The surface this nanobody covers on its target, a DUF448 domain-containing protein from the Terrabacteria group, has two main parts. One is a strand and loop that offer hydrophobic side chains alongside arginine, and the other is a glutamate-rich helix near the C-terminus. All structures and binding effects here are predictions, and none of the binders has been made or tested.

Target sequence: MADRHLRARDGGRGWLVSTPESPGGGPAATRLPLRTCVGCRRRRPRPDLVRLVAGVAGAVILDIPARAPGRGAYLCRDSGVACLRAAQRRRSLSRSLRVRENDIDPETLGPQLRELAEEDSPSPP

Starting nanobody: EVQLQASGGGLVQPGGSLRLSCAASGISSSPGFFSWYRQAPGKQREVVATITRRGKPFYQDSVEGRFTISRDMAKNTVYLQMNSLKPEDTAVYFCNAFDFRKPNEEYWGQGTQVTVSS

This is the structural model for those sequences.
């Protein structure tokens, strides 16, 4: 009897079934799934990170809802530009995604990560 | 109950245009982000475009310059204008809404078929 109860019933298989790689039951701050930023190597709740994937044309792109299937890697949303630079120095992003370093274009991704970091600021008080 | 209704798909010749719409109903405030995803037969689902609450668009590399995402805050509706369509754009298109500040409030629409064929 496989453990399919968390992924919807027998007829509900698909991408919508989350892949909860992180264990539950930690302290309240760690109840959300944790992922590691491939730049700075901190473990953070998934909402604090942005997912990157290989796009159809081969370039690495942002998967902002984080719902695309397949291999993904994460950077901190609040420091995405700095974490992208760190990931490129370590080659950790290309390694995680199994792409060439040239598939990662910081001239395209940097401004997008900066704008996303600014969007993280909720409306001013 | 929140619902996303995607519409505007259809059959079009290469080089043609379509405009997809996704209306959000049953919500009291606009979602922070809308995205369009697509899934072609036998392929993995992929992000096509995302638009933020502030109206800033993000595109997949293969559609940039051809597709335009926009939103109408008063109608809680997101649009995808698709120009210069190619056979490789053939897919079921899905809209998605979410907000990082409310991570449990994510919604998906039903797919709408786009077919580009001569």
């Amino acid at each position: 009897m496989a453990d399919r109860h968390l992924r919807a019933r027998d007829g509900g298989r698909g991408w919508l079934v989350s892949t909860p790689e992180s264990p539950g039951g930690g302290p309240a701050a760690t109840r959300l799934p944790l992922r590691t930023c491939v730049g700075c190597r901190r473990r953070r709740p998934r909402p604090d990170l942005v997912r990157l994937v290989a796009g159809v044309a081969g370039a690495v792109i942002l998967d902002i809802p984080a719902r695309a299937p397949g291999r993904g890697a994460y950077l901190c949303r609040d420091s995405g530009v700095a974490c992208l630079r760190a990931a490129q120095r370590r080659r950790s992003l290309s390694r995680s995604l199994r792409v060439r370093e040239n598939d990662i274009d910081p001239e395209t991704l940097g401004p997008q990560l900066r704008e996303l970091a600014e969007e993280d600021s909720p409306s001013p008080p | 109950e929140v619902q996303l209704q995607a519409s505007g798909g259809g059959l079009v010749q290469p080089g043609g245009s379509l405009r997809l719409s996704c209306a959000a109903s049953g919500i009291s405030s606009s979602p922070g982000f809308f995205s369009w995803y697509r899934q072609a037969p036998g392929k993995q689902r992929e992000v096509v475009a995302t638009i933020t609450r502030r109206g800033k668009p993000f595109y997949q590399d293969s559609v940039e310059g051809r597709f335009t995402i926009s939103r109408d805050m008063a109608k809680n509706t997101v649009y995808l204008q698709m120009n210069s369509l190619k056979p490789e754009d053939t897919a079921v298109y899905f809209c998605n809404a979410f907000d990082f500040r409310k991570p449990n409030e994510e919604y998906w629409g039903q797919g709408t078929q786009v077919t580009v064929s001569s």

Numbering runs sequentially along each chain, with no antibody scheme. Each step modifies the working design, meaning the best one so far.

## Step 1: Neighbours in CDR1

What happens when the nanobody takes on Gly32Leu and Phe33Tyr? It becomes a far better predicted binder, and both substitutions enter the working design.

Gly32 only grazes target Glu119, and its leucine replacement has no lasting contact. Phe33 rests against target Ile64, Leu116 and Glu119, whereas tyrosine keeps only Ile64. Elsewhere, binder Lys43 and Glu46 reach target Val56, and the backbone of binder Tyr59 hydrogen-bonds to target Gln112, while some packing on target Leu62 and Pro65 is lost. Replacing a flexible glycine may reshape the loop and reseat the binder, but neither substitution can be credited alone.

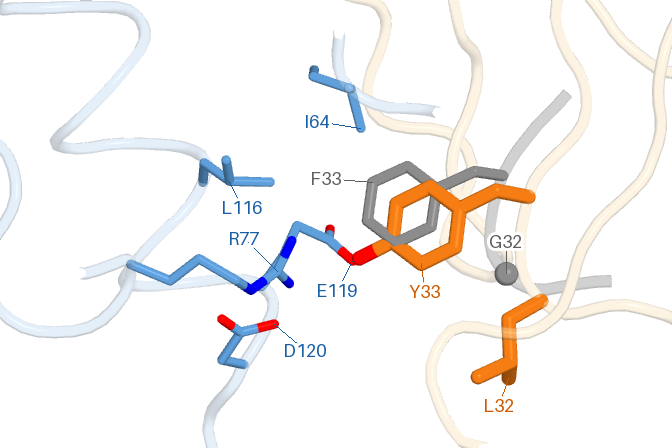
Gly32Leu and Phe33Tyr, with old side chains in gray, new ones in orange, and target residues including Ile64, Leu116 and Glu119 in blue. Here and below, any dashes link polar atoms that lie close in one sampled model; the text follows the consensus of the predictions, so the two can differ.

## Step 2: A proline and a glutamate

How does Pro57Lys in CDR2 fare alongside Glu106Val in CDR3? The pair gives a far poorer predicted binder. Pro57 has no stable contact, but Glu106 lies against target Arg67 and forms a salt bridge that valine cannot make. Losing proline could also loosen CDR2. The variant cannot be placed reliably on the target, so both explanations are inferences.

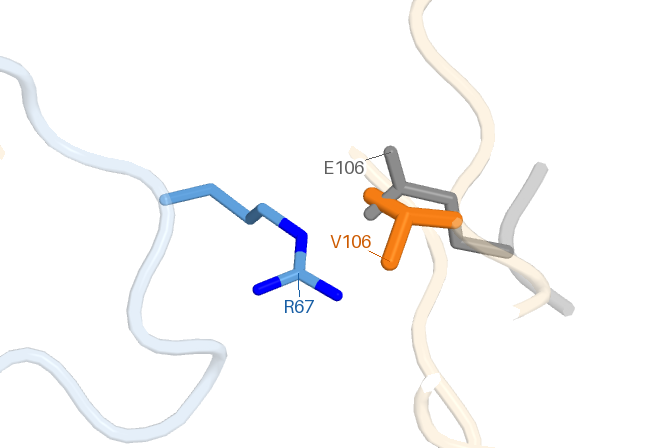
Glu106Val beside target Arg67.

## Step 3: The CDR3 phenylalanines

What do Phe98Tyr and Phe100Asp do together? They make a much poorer predicted binder, with no dependable binding position. Both original rings touch target Ile64, with Phe98 also meeting target Pro65 and Phe100 meeting target Arg77. A hydroxyl and a carboxylate may be costly to bury on this largely hydrophobic patch, even with an arginine nearby.

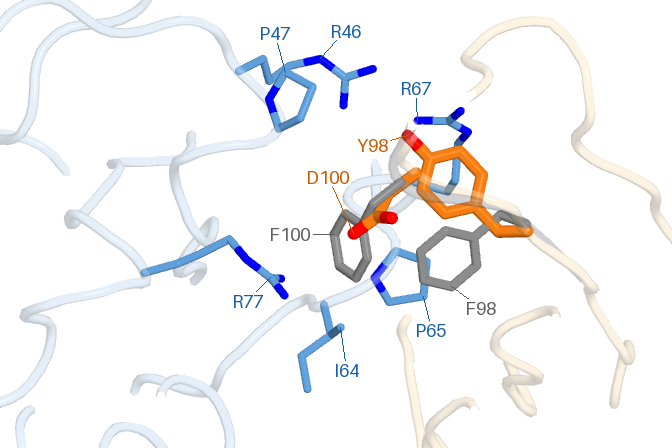
Phe98Tyr and Phe100Asp overlaid on the earlier pose, near target Ile64, Pro65 and Arg77.

## Step 4: Positions 58 and 106

Where does combining Phe58Glu with Glu106Asn lead? To a far poorer predicted binder, whose placement is uncertain. Phe58, in CDR2, spans target Ile64 and the helix residues Gln112, Glu115 and Leu116, a broad contact that glutamate is unlikely to reproduce. Asparagine meanwhile removes the charge that pairs with target Arg67. Either loss could be responsible.

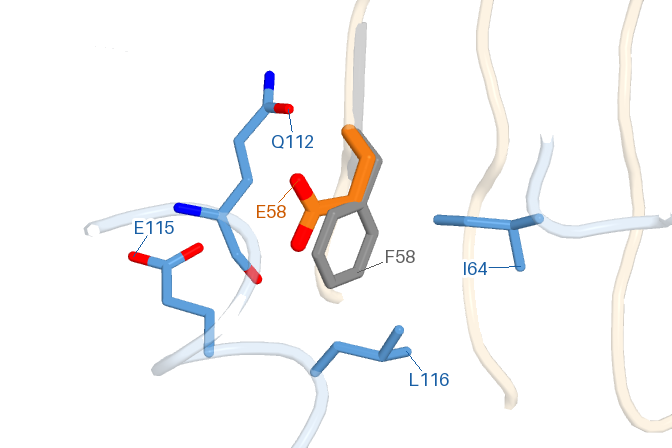
Phe58Glu on the earlier pose, with target Ile64, Gln112, Glu115 and Leu116.

## Step 5: Serine at 106

What does Glu106Ser do by itself? This one substitution yields a far poorer predicted binder. Serine is short and neutral, so it cannot replace the salt bridge to target Arg67. No trustworthy complex emerges, but the result suggests that this charge pair matters, which also fits the valine and asparagine variants.

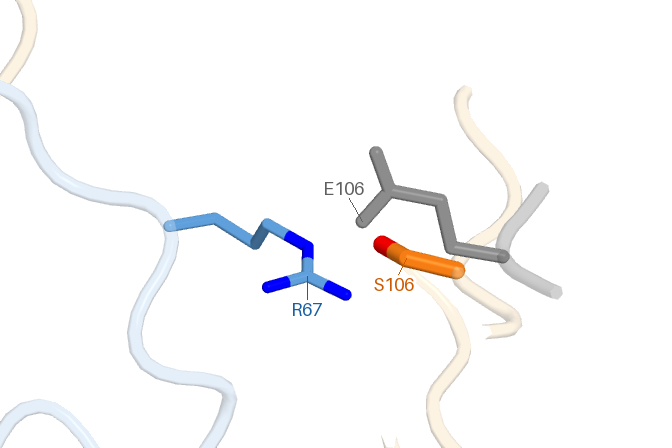
Glu106Ser next to target Arg67.

## Step 6: Glutamate and glutamine

How does Phe58Glu behave when paired with Glu106Gln? The predicted binder is again much poorer. Glutamine has the reach of glutamate but offers target Arg67 no negative charge. With the ring at binder position 58 also gone and the new contacts unresolved, this step cannot show whether reach alone would suffice.

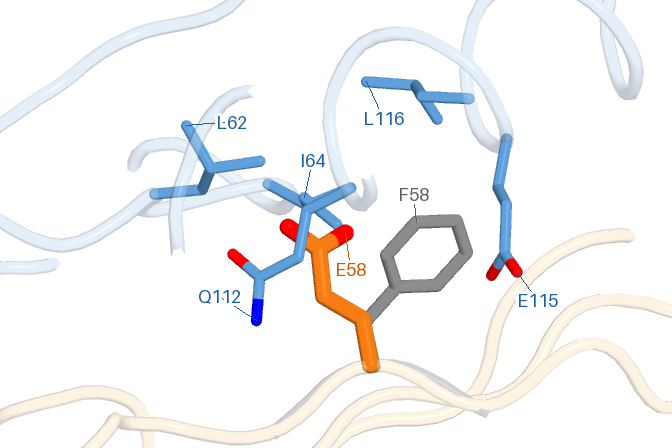
Phe58Glu superimposed on the earlier pose, near target Leu62, Ile64 and Leu116.

## Step 7: The basic residues of CDR2

What follows from Arg54Leu and Lys56Gln? The result is a far poorer predicted binder that finds no convincing fit. In the working design, Arg54 lies against target Glu119 and Lys56 against target Glu115. Removing both positive charges probably weakens the loop's attraction to this acidic helix, though their separate roles are unclear.

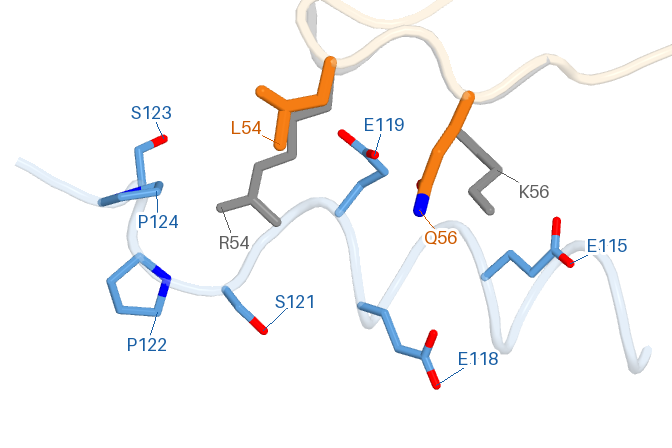
Arg54Leu and Lys56Gln laid over the earlier pose, with target Glu115, Glu118 and Glu119.

## Step 8: Histidine and lysine

What is the effect of Phe58His with Phe98Lys? Together they produce a much poorer predicted binder. The two phenylalanines reach target Ile64 from different loops. Histidine is smaller and more polar, and lysine is charged, so both plausibly cover that hydrophobic side chain less well, although their actual positions remain uncertain.

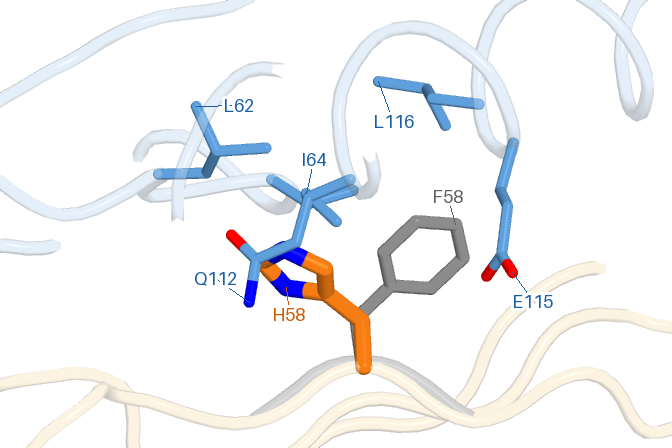
Phe58His on the earlier pose, with target Ile64, Gln112 and Leu116 among the residues drawn.

## Step 9: Asparagine at 103

How does CDR3 respond to Pro103Asn? The variant is a far poorer predicted binder. Pro103 leans on the target's Leu32, and its backbone hydrogen-bonds to target Arg67, while the asparagine version has no clear docking position. Proline's nonpolar ring restricts the backbone, so it may supply both a packing surface and a useful loop shape.

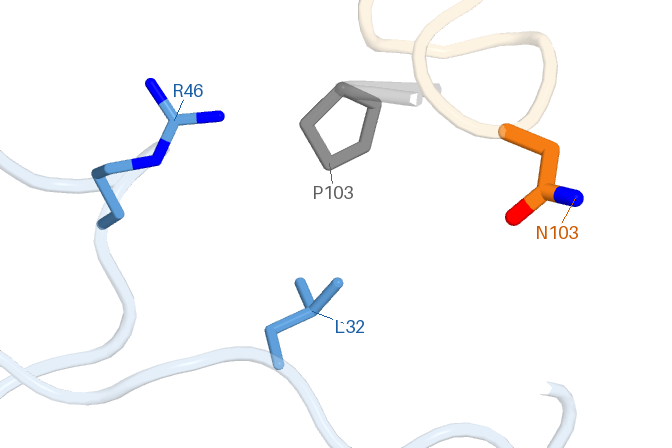
Pro103Asn overlaid on the earlier pose, beside target Leu32 and Arg46.

## Step 10: A charge reversal

What comes of Arg54Glu alone? A far poorer predicted binder results, without a reliable model of the complex. The original arginine sits against target Glu119, so glutamate would bring like charges together. Repulsion is a reasonable inference, and a preference for positive charge here would also fit step 7.

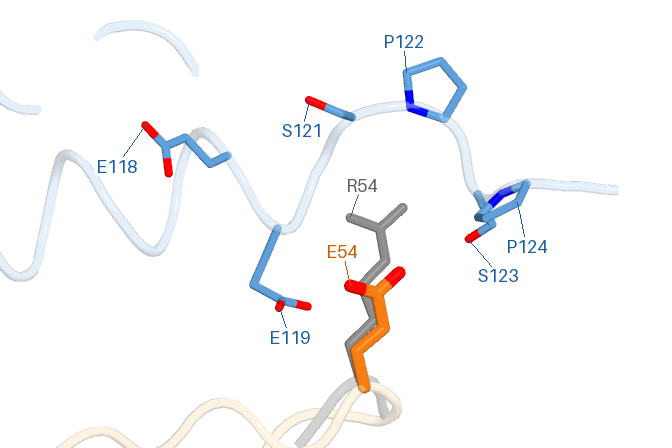
Arg54Glu on the earlier pose, near target Glu118, Glu119 and Pro122.

## Step 11: Position 58 alone

And what does Phe58Glu do with no other substitution? It is enough to make a much poorer predicted binder. The new contacts are undetermined, but the change removes a ring from target Ile64 and Leu116 and would put an acid near target Glu115. It could therefore explain steps 4 and 6 without any contribution from binder position 106.

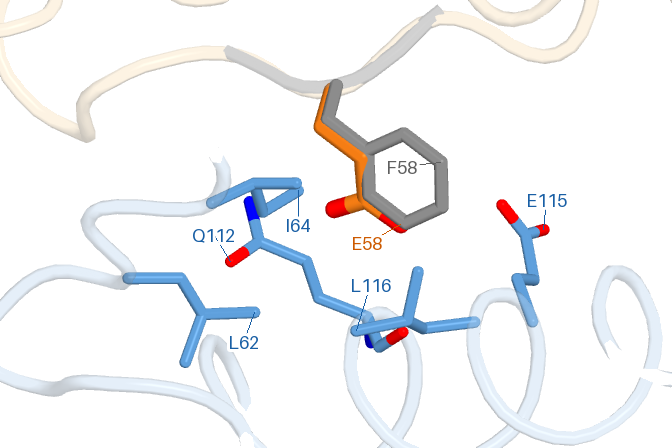
Phe58Glu set onto the earlier pose, among target Leu62, Ile64, Glu115 and Leu116.

## Step 12: Serine and isoleucine

How do Tyr59Ser and Phe98Ile compare with the working design? They give a far poorer predicted binder of uncertain orientation. Tyr59, in CDR2, bonds to target Gln112 through its backbone, which serine could in principle still do. Isoleucine keeps position 98 hydrophobic, but its branched shape may fit target Ile64 and Pro65 less well than a flat ring. The two effects cannot be separated.

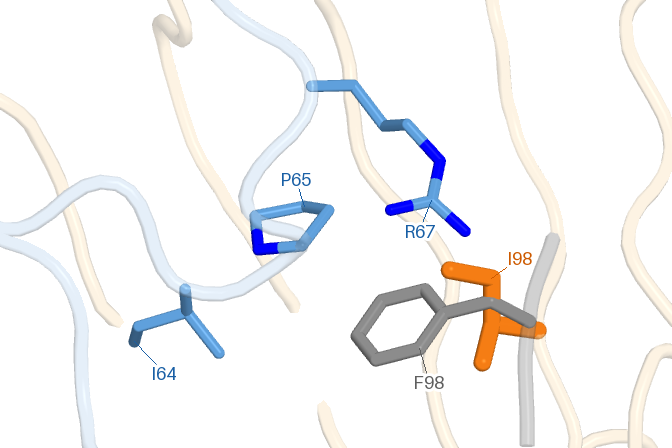
Phe98Ile laid over the earlier pose, with target Ile64, Pro65 and Arg67.

## Step 13: Tyrosine and alanine

What if Arg54Tyr is combined with Phe98Ala? This too is a much poorer predicted binder. Tyrosine removes the positive charge beside target Glu119, and alanine leaves only a methyl group where a ring covers target Ile64 and Pro65. Both are plausible causes, and there is no credible bound structure to distinguish them.

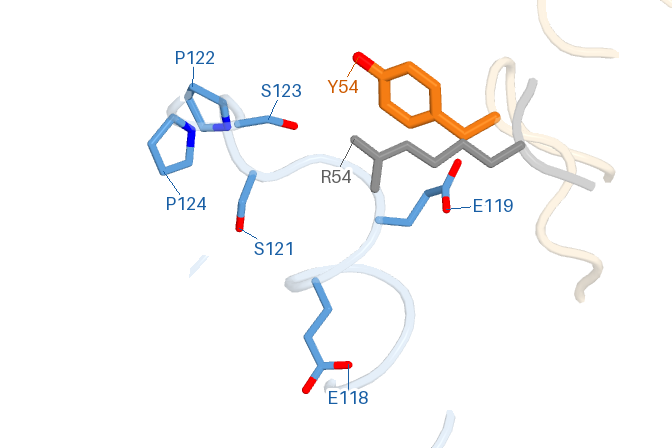
Arg54Tyr near target Glu118, Glu119 and Pro122.

## Step 14: Positions 58 and 100

How does the design take Phe58Glu together with Phe100Pro? It becomes a far poorer predicted binder, with no well-defined interface. Proline removes the aromatic ring that meets target Ile64 and Arg77, and may bend CDR3. Because Phe58Glu is so damaging alone, however, little can be concluded about position 100.

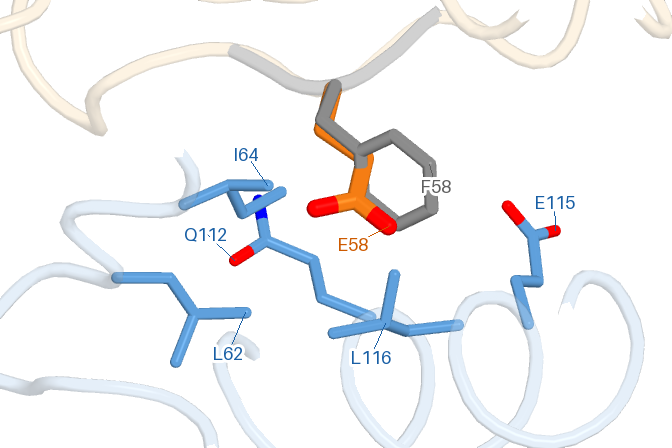
Phe58Glu on the earlier pose, alongside target Ile64, Gln112, Glu115 and Leu116.

## Step 15: Aspartate in CDR1

What does Pro31Asp change? It makes a better predicted binder and joins the working design.

Neither proline nor aspartate holds a steady contact with the target, but the nanobody shifts. Binder Tyr33 gains a hydrogen bond to target Arg77, binder Arg53 gains one to the backbone of target Glu119, and binder Phe58 regains target Leu62. In exchange, framework Tyr37 loses its hydrogen bonds to target Asp63 and Arg67 and its contact with target Ala68. The benefit appears indirect, perhaps because CDR1 settles differently without proline.

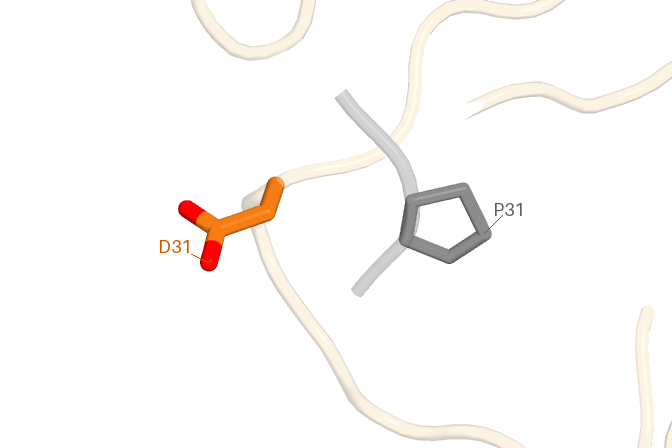
Pro31Asp with the old binder laid onto the new pose, and no target residue close enough to draw.

## Step 16: A framework serine

How does Ser35Met affect the new working design? The predicted binder is far poorer. Ser35 only brushes target Pro65, which binder Phe98 also touches. The much longer methionine may crowd this spot, though the variant's placement is too uncertain to confirm a clash.

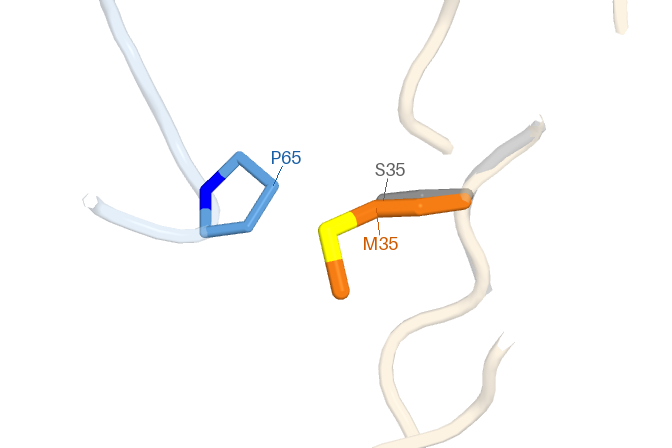
Ser35Met overlaid on the earlier pose, beside target Pro65.

## Step 17: Lysine at 103

What does Pro103Lys bring? It gives a much poorer predicted binder. In the working design, Pro103 now nestles against the target's Leu32, Arg46 and Pro47, whereas lysine keeps no consistent contact. As with asparagine, losing proline's compact surface and backbone constraint is a likely cause.

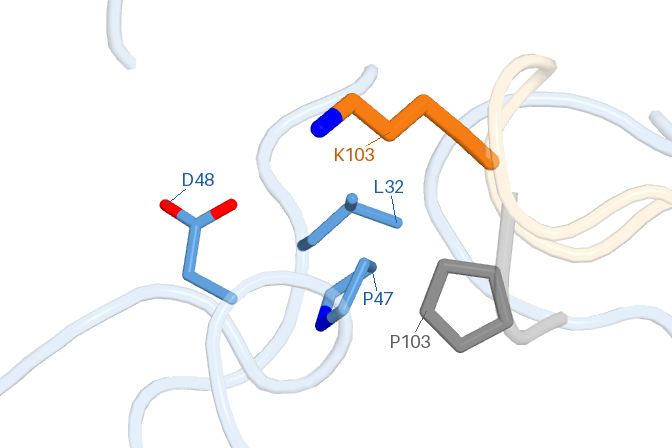
Pro103Lys with the old binder laid onto the new pose, near target Leu32, Pro47 and Asp48.

## What the target asks of a binder

The best design carries Pro31Asp, Gly32Leu and Phe33Tyr, and is a far better predicted binder than the starting nanobody.

Final sequence: EVQLQASGGGLVQPGGSLRLSCAASGISSSDLYFSWYRQAPGKQREVVATITRRGKPFYQDSVEGRFTISRDMAKNTVYLQMNSLKPEDTAVYFCNAFDFRKPNEEYWGQGTQVTVSS

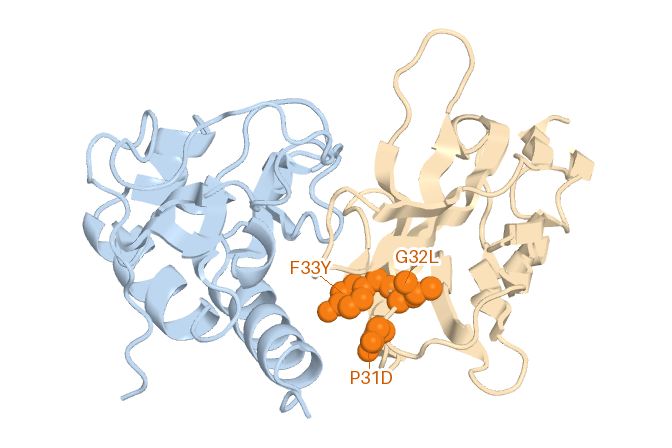
The whole final complex, with the target in pale blue, the binder in pale orange, and side chains that differ from the start as orange spheres.

The predictions favor aromatic cover for the target's hydrophobic patch. Binder Tyr33, Phe58 and Phe98 converge on target Ile64, with Phe58 extending to target Leu62 and Leu116, and Phe98 to target Pro65. Tyr33 also hydrogen-bonds to target Arg77 and Asp120, where binder Phe100 rests. The case for keeping Phe58 is the most direct, since Phe98 and Phe100 change only in combinations.

Around that core, they favor complementary charges: binder Glu106 for target Arg67, and binder Arg54 and Lys56 along the acidic helix. In the final model, framework Asp61 also hydrogen-bonds to the target backbone from Val56 to Ala59, though no step tests it.

The predicted gains come from CDR1, apparently in part through how the nanobody sits. Elsewhere, the predictions favor keeping proline at binder position 103 and a small side chain at 35, and avoiding an acid at 54 or 58 or the loss of the negative charge at 106.